The target is the molybdopterin synthase sulfur carrier subunit from a Chloroflexota bacterium.

Target sequence: MSVSIYIPSPFRTITGSKDYISAVGNTVEDILDSIEEQYPGFSHLVFDEQHKLPGHINIYLNNQEIHEIEGLQTKVRSGDQLAIIPALAGGTM

Starting antibody Fv, with its heavy chain (HC) and light chain (LC) each numbered sequentially: VH: EVKLQQSGAELARPGTSVKLSCKASGYTFTFDVNQWIKQRPGQGLEWIGAVDTSNGETRFSQKFKGKATLTADKSSSTAYMQLSSLSSEDSAVYFCARELFNLKGKKFELEYYWGQGTSVTVSA VL: DIVMTQSQKFMSTSIGDRVSITCKASQNIYYLLAWYQQKPGQSPKLLIYSASTRYTGVPDRFIGSESGTDFTLTISNMQSEDLADYFCQQFYSSPAAFGAGTKLELK

Predicted complex (target, then binder):
């Protein structure tokens, strides 16, 4: 599945100043792992030591935060839009 | 237009409780986190805690554990804060705040909203 | 708990000046800091999030920067409408502590 991913400003030094990139995968986790293959160092920005999302990282699939679906195991379809968003309030949960 | 509407001013006696509300309107998000902030007259901002309006999970500053109870009604997009065992130190303006991200065309935009504040006055 | 220290409670300034307000975190919070402006009788308004990203509609004269655990809000070419209280807030962990605030005043 090919998706478009919004990259927040703090992460763009890793993605070559791009605010949107494309990646393929079946789940949100697959997509994020695919980004690491394209942009070495990316995983240190979005995953903790246990390969989980830290509380200060929110991921939206279209307009829905993935905690409300199946988290990293949320399935994606071609043409979906992901956004990686450093949380304000959500980071404190 | 997105709006956080807080409940009206409260006048309360010591030892009683009040329940404040913060209702979001003008958007259709299924997830948000509602923060609560205290400001005493002429003083700074003090974080009380937060509630996830989708699942009811809460976090608190240690100072406010036992003082504040946070709840949410997902269907009405309303967050609540109950303040118990009121004293003069609880006299303050209480704000709620929420973040949301909207997909507008092909761009995600951060939007961040504060309620207008609710004044609580506890008179001995 | 993370303590956010705004060491200057008051700062005197003049219209047209460059003003820098500082906030220091007691531990690493990465870029997870916001700056707010508050005028008397009003709710706070978000100025900067993610340490350096201006919120929509915020004038270019407001600049957020970081160095380690030191965070700075700079106002270039200070305007009369910029006279307000300024707060930082960290979003790295609960409790999401605020700094005590800095009031900008005219000399």
């Amino acid at each position: 599945m090919s998706v478009s991913i919004y990259i927040p400003s703090p992460f763009r030094t890793i993605t070559g100043s791009k605010d949107y990139i494309s990646a393929v995968g079946n789940t949100v986790e697959d997509i994020l792992d695919s980004i690491e293959e394209q942009y070495p160092g990316f995983s240190h920005l979005v995953f903790d030591e246990q390969h989980k999302l830290p509380g200060h990282i929110n991921i939206y699939l279209n307009n829905q935060e993935i905690h409300e679906i199946e988290g990293l195991q949320t399935k994606v379809r071609s043409g979906d839009q992901l956004a990686i968003i450093p949380a304000l309030a959500g980071g404190t949960m | 237009e997105v709006k956080l509407q807080q409940s009206g001013a409260e006048l309360a006696r010591p030892g009683t409780s009040v329940k404040l509300s913060c209702k979001a309107s003008g958007y259709t998000f299924t997830f948000d986190v509602n923060q609560w902030i205290k400001q005493r007259p002429g003083q700074g901002l003090e974080w009380i805690g937060a509630v996830d309006t989708s699942n009811g999970e809460t976090r608190f500053s240690q100072k406010f554990k036992g003082k504040a109870t946070l709840t949410a009604d997902k269907s009405s997009s309303t967050a609540y804060m109950q303040l118990s065992s009121l004293s003069s130190e609880d006299s303050a303006v209480y704000f709620c705040a929420r973040e949301l991200f909207n997909l507008k065309g092909k761009k995600f935009e951060l939007e961040y909203y504060w309620g207008q504040g609710t004044s609580v006055t506890v008179s001995a | 708990d993370i303590v956010m220290t705004q060491s200057q409670k008051f700062m005197s300034t003049s219209i047209g000046d460059r003003v820098s307000i500082t906030c220091k975190a007691s531990q690493n919070i990465y870029y997870l800091l916001a700056w707010y402006q508050q005028k008397p009788g009003q709710s706070p308004k978000l100025l900067i999030y993610s340490a350096s990203t201006r919120y929509t509609g915020v004038p270019d004269r407001f600049i957020g920067s970081e160095s380690g655990t030191d965070f700075t809000l700079t106002i270039s070419n200070m305007q009369s409408e910029d006279l307000a209280d300024y707060f930082c807030q960290q979003f790295y962990s609960s409790p999401a502590a605020f700094g005590a605030g800095t009031k900008l005043e005219l000399k």

Every structure and change in binding described here is predicted, not measured.

## Mutant 1: LC 32, 49 and 93

Put simply, LC L32Y/Y49F/S93N is predicted to make this binder stick less tightly. In the parent sequence, meaning the best design so far, LC L32 rests against target H56 and LC Y49 against target L88, while LC S93 grazes target G91 and T92. The mutant cannot be placed reliably on the target, so its contacts are unknown and no single swap can be blamed. The parent sequence stays.

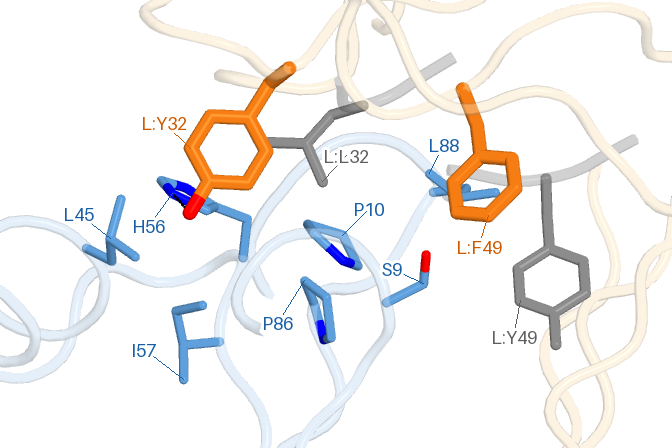
LC L32Y/Y49F near target P10, H56 and L88, with old side chains gray, new ones orange and target residues blue. Here and below, any dashes link polar atoms that lie close in one sampled model; the text counts only contacts that most of the models share.

## Mutant 2: HC 104 and LC 91

Carrying HC K104P and LC F91Y, the binder is expected to attach far more firmly. HC K104 has no lasting contact, whereas proline meets target N63 and may stiffen CDR-H3. LC Y91 keeps target L88 but lets go of A89. Elsewhere, LC Y31 gains hydrogen bonds to target H56 and the L45 backbone, as LC Y92 leaves H56. Either swap could be responsible, and both enter the parent sequence.

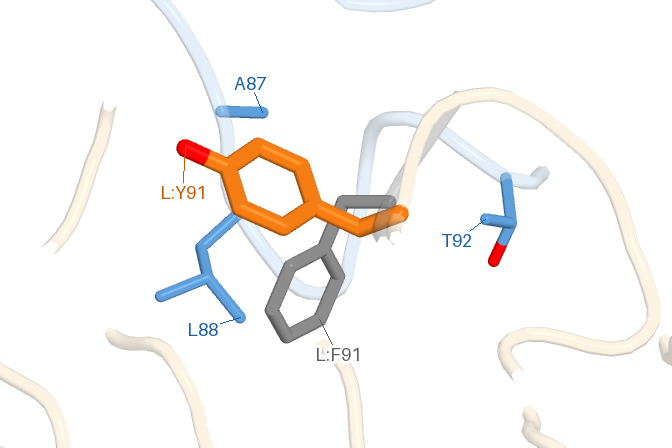
LC F91Y beside target A87, L88 and T92, with the old binder laid onto the new pose.

## Mutant 3: HC 110 and LC 32

The binder is changed by HC L110F and LC L32F, and what follows is a large predicted impairment. HC F110 presses on target L88, which leucine only brushes, and LC F32 reaches target I57 as well as H56. However, LC Y31 loses its hydrogen bond to H56, HC F108 leaves target A83, and LC Y49 leaves target P10. The added bulk may unsettle its neighbours. Neither swap is kept.

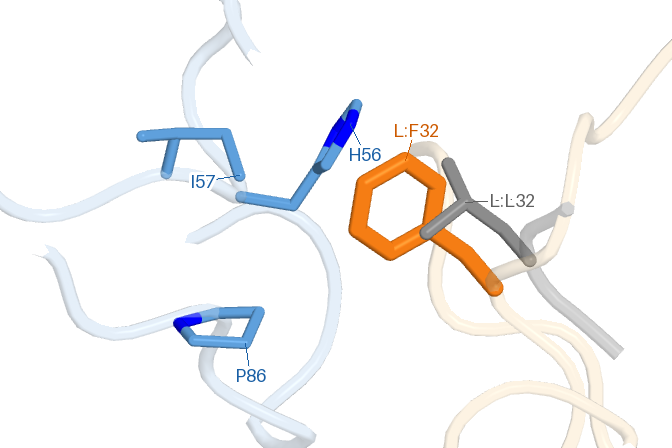
LC L32F beside target H56, I57 and P86.

## Mutant 4: LC 91

The LC Y91F variant is predicted to bind worse. Without the hydroxyl, the ring touches target A89 and T92 in addition to L88, while HC F108 loses target A83. This reversal isolates tyrosine as the better residue here, although the contacts do not clearly show why. LC Y91 stays.

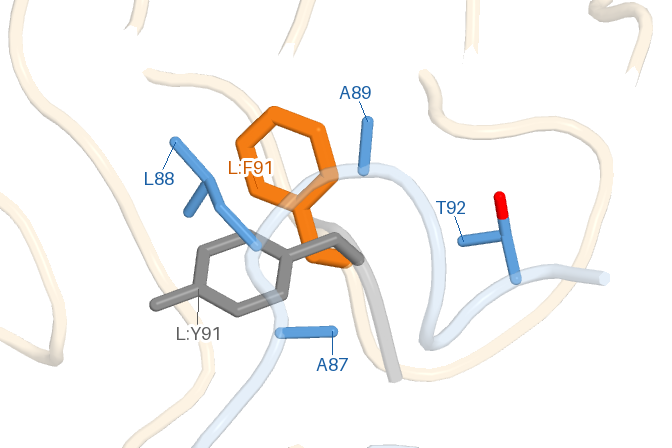
LC Y91F beside target L88, A89 and T92.

## Mutant 5: HC 33, 50 and 108

HC V33L/A50R/F108L is predicted to make the binder stick far less tightly. In the parent sequence, HC V33 meets target A89, HC A50 skims target M93, and HC F108 covers target Y6, A83 and I85. No dependable complex emerges for the mutant. Crowding near the target's tail and loss of the aromatic ring are both plausible causes, and the swaps are dropped.

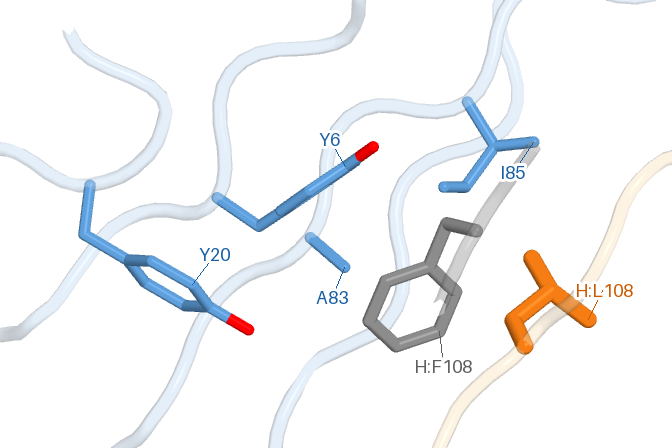
HC F108L, laid onto the parent's pose, near target Y6, A83 and I85.

## Mutant 6: HC 108, LC 49 and 53

Carrying HC F108G and LC Y49N/T53V, the binder is expected to attach much less firmly. Glycine has no side chain to replace the ring over target Y6, A83 and I85. LC N49 hardly reaches target P10, which tyrosine contacts, and LC V53 keeps P10 but loses target S9. Thinner packing at both patches probably explains the decline. The parent sequence stands.

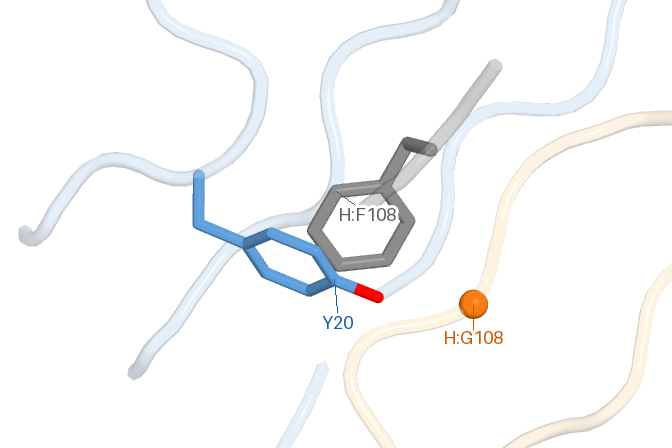
HC F108G near target Y20, with the old binder laid onto the new pose.

## Mutant 7: HC 110 and 112, LC 30

The swaps are HC L110F/Y112L and LC Y30R, and what follows is a large predicted enhancement. HC F110 takes over the packing against target L88 that HC 112 gives up. LC R30 trades tyrosine's hydrogen bond to target E49 for bonds to the backbone of target H44 and F47, a role suited to arginine's long reach and multiple donors. HC L103 also gains target I85, and HC E109 adds contacts with target Y6 and S9.

All three swaps join the parent sequence. HC L110F also appears in mutant 3, a reminder that a group's outcome does not judge each member.

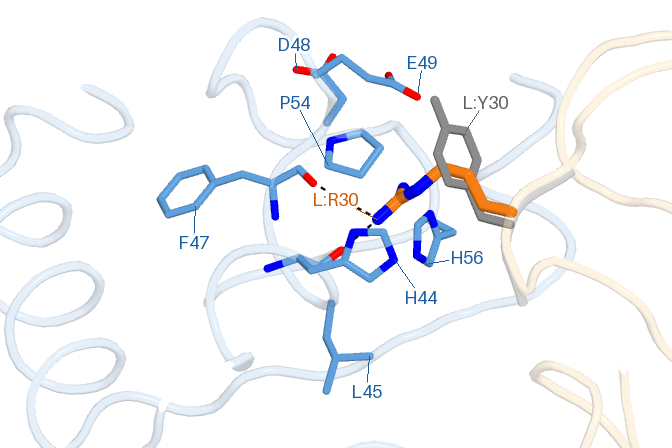
LC Y30R beside target H44, F47 and E49.

## Mutant 8: HC 109

The HC E109P variant is predicted to bind far worse. Glutamate hydrogen-bonds to target Y6 and S9 and forms a salt bridge with target R12. Proline's side chain can do neither and may also distort the loop, though the mutant gives no trustworthy structure to confirm this. HC E109 stays.

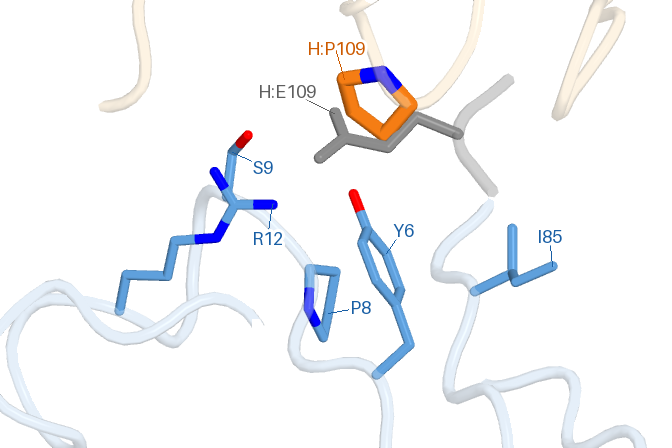
HC E109P, laid onto the parent's pose, near target Y6, S9 and R12.

## Mutant 9: HC 59 and 99

Put simply, HC R59K/E99V makes the modelled binder stick far less tightly. HC R59 hydrogen-bonds to the backbone of target M93, and HC E99 to that of target L88 and A89. Lysine is shorter than arginine, and valine's side chain cannot hydrogen-bond, so these anchors are probably compromised. The mutant's placement is uncertain, and both swaps are discarded.

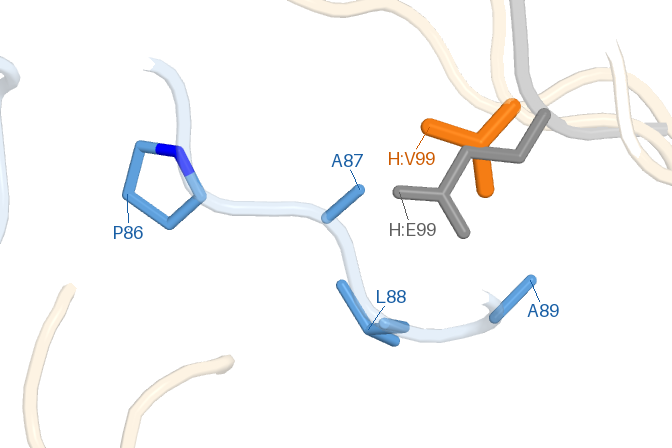
HC E99V, laid onto the parent's pose, near target A87, L88 and A89.

## Mutant 10: LC 30, 32 and 96

Carrying LC R30Y/L32M/A96V, the binder is expected to attach far less firmly. The swaps remove the arginine that holds target H44 and F47, and alter the side chains touching target H56 and T92. With no reliable bound arrangement, their effects cannot be separated. The parent sequence is unchanged.

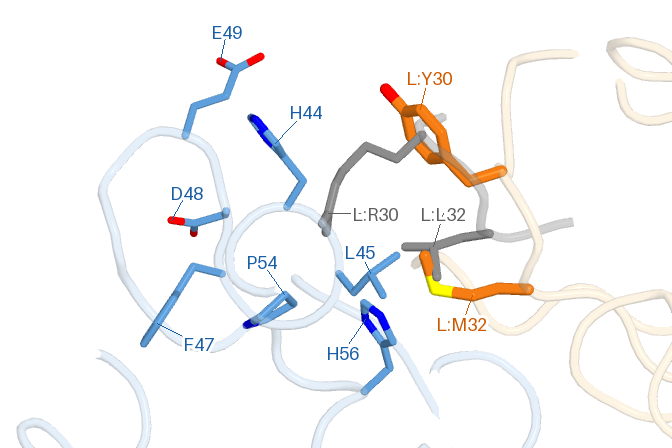
LC R30Y/L32M near target H44, F47 and H56.

## Mutant 11: HC 33 and 50, LC 30

The binder is changed by HC V33F/A50S and LC R30K. What follows for predicted binding is severe impairment. HC F33 still meets target A89, and HC S50 adds a hydrogen bond to that residue's backbone. But LC K30 holds target H44 without F47, and HC F31 shifts from target N58 and A87 to Y60. The new bond apparently cannot offset such changes, and nothing is kept.

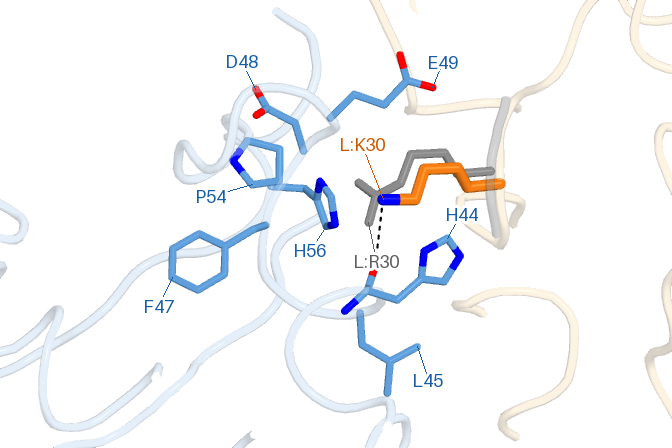
LC R30K beside target H44, L45 and F47.

## Mutant 12: HC 108, LC 30 and 32

The variant with HC F108W and LC R30K/L32M is predicted to bind far worse. Tryptophan retains phenylalanine's contacts and extends to target Y60 and N63, but HC L103 loses those same partners, suggesting displacement. LC M32 keeps target H56, while lysine again misses the target F47 backbone. The parent sequence remains.

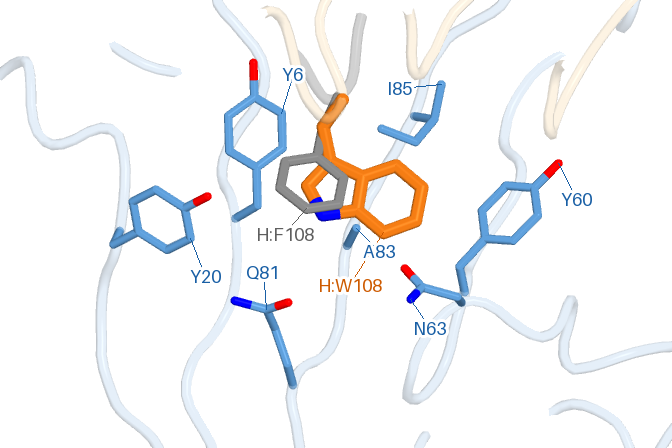
HC F108W among target Y6, Y60, N63, A83 and I85.

## Mutant 13: HC 59 and LC 91

HC R59S with LC Y91M is predicted to make the binder stick much less tightly. Serine still touches target M93, but its hydrogen bond moves from that backbone to T92's. LC M91 keeps target L88 and adds A89. Meanwhile, LC R30 loses its bond to target F47, and HC E109 stops packing against target Y6, hinting at a shifted fit. Both swaps are dropped.

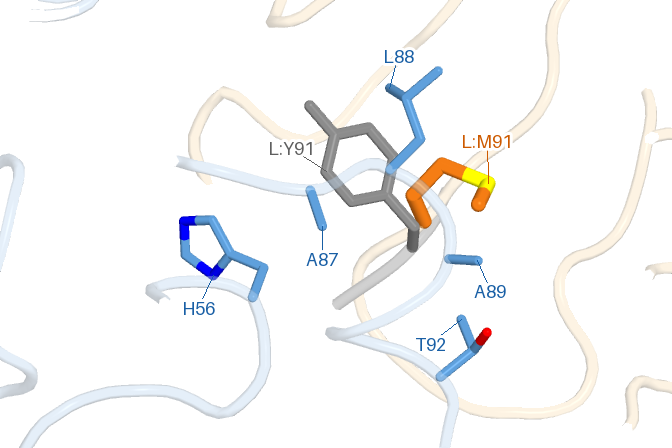
LC Y91M near target H56, L88 and A89.

## Mutant 14: HC 101

Carrying HC F101I, the binder is expected to attach more firmly. Isoleucine lies against target Y60 and I85 just as phenylalanine does, and HC E109 loses its packing with target Y6, so the contacts do not explain the gain. A smaller, branched side chain may simply fit more comfortably. The swap enters the parent sequence.

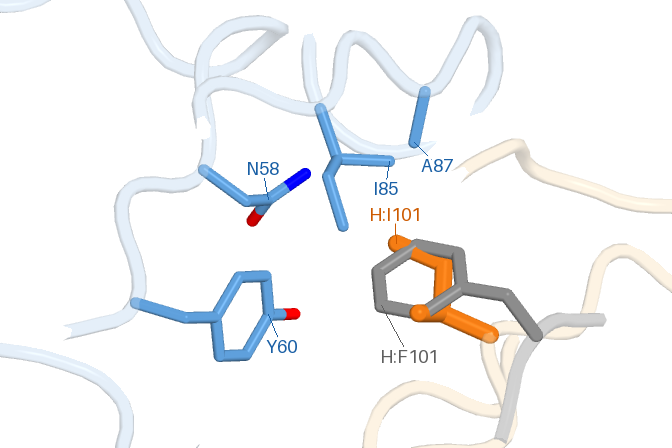
HC F101I beside target Y60 and I85.

## Mutant 15: HC 99 and LC 49

The swaps are HC E99L and LC Y49F, and a large predicted impairment follows. Leucine cannot reproduce glutamate's hydrogen bonds to the backbone of target L88 and A89, while LC 49 loses its hydroxyl beside target P10 and L88. No convincing complex results. The glutamate is the likelier cause, but neither swap is tested alone, and neither is kept.

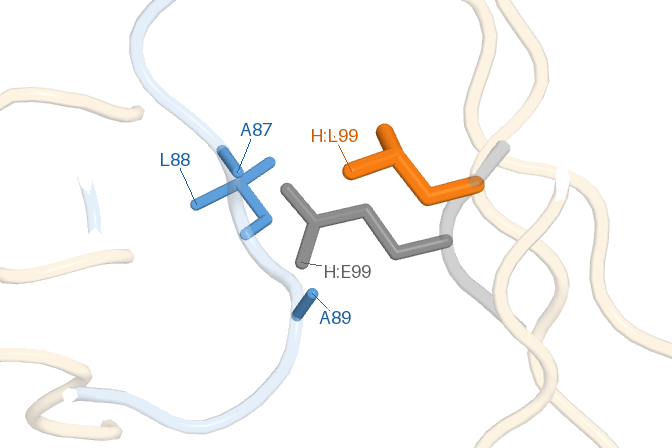
HC E99L near target A87, L88 and A89.

## What the predictions favor

The best design carries HC F101I/K104P/L110F/Y112L and LC Y30R/F91Y. Its interface is confidently modelled, and it is predicted to bind far better than the start.

Final sequence: VH: EVKLQQSGAELARPGTSVKLSCKASGYTFTFDVNQWIKQRPGQGLEWIGAVDTSNGETRFSQKFKGKATLTADKSSSTAYMQLSSLSSEDSAVYFCARELINLPGKKFEFELYWGQGTSVTVSA VL: DIVMTQSQKFMSTSIGDRVSITCKASQNIRYLLAWYQQKPGQSPKLLIYSASTRYTGVPDRFIGSESGTDFTLTISNMQSEDLADYFCQQYYSSPAAFGAGTKLELK

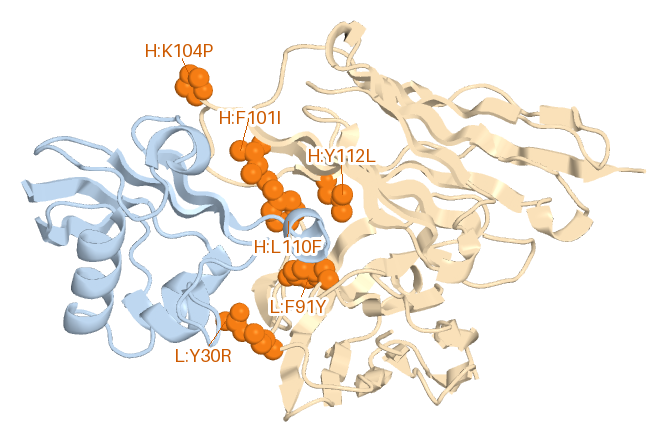
The final complex, with the target pale blue, the binder pale orange and side chains that differ from the start as orange spheres.

The predictions favor well-fitted hydrophobic cover of the target's strands, with isoleucine at HC 101 against Y60 and I85, and phenylalanine at HC 108 over Y6, A83 and I85. Target L88 sits among HC F110, LC Y49 and LC Y91, the last preferred over phenylalanine.

They also favor specific polar partners. Glutamate at HC 109 serves target Y6, S9 and R12, and LC Y31 bonds to target H56. The target's backbone is held by glutamate at HC 99 (L88 and A89), arginine at LC 30 (H44 and F47) and arginine at HC 59 (M93).

Only the preferences at HC 101, HC 109 and LC 91 rest on single swaps. With that caution, the predictions argue against replacing the charged anchors, resizing HC 108, or adding bulk at HC 33 or LC 32, even when a swap brings extra contacts.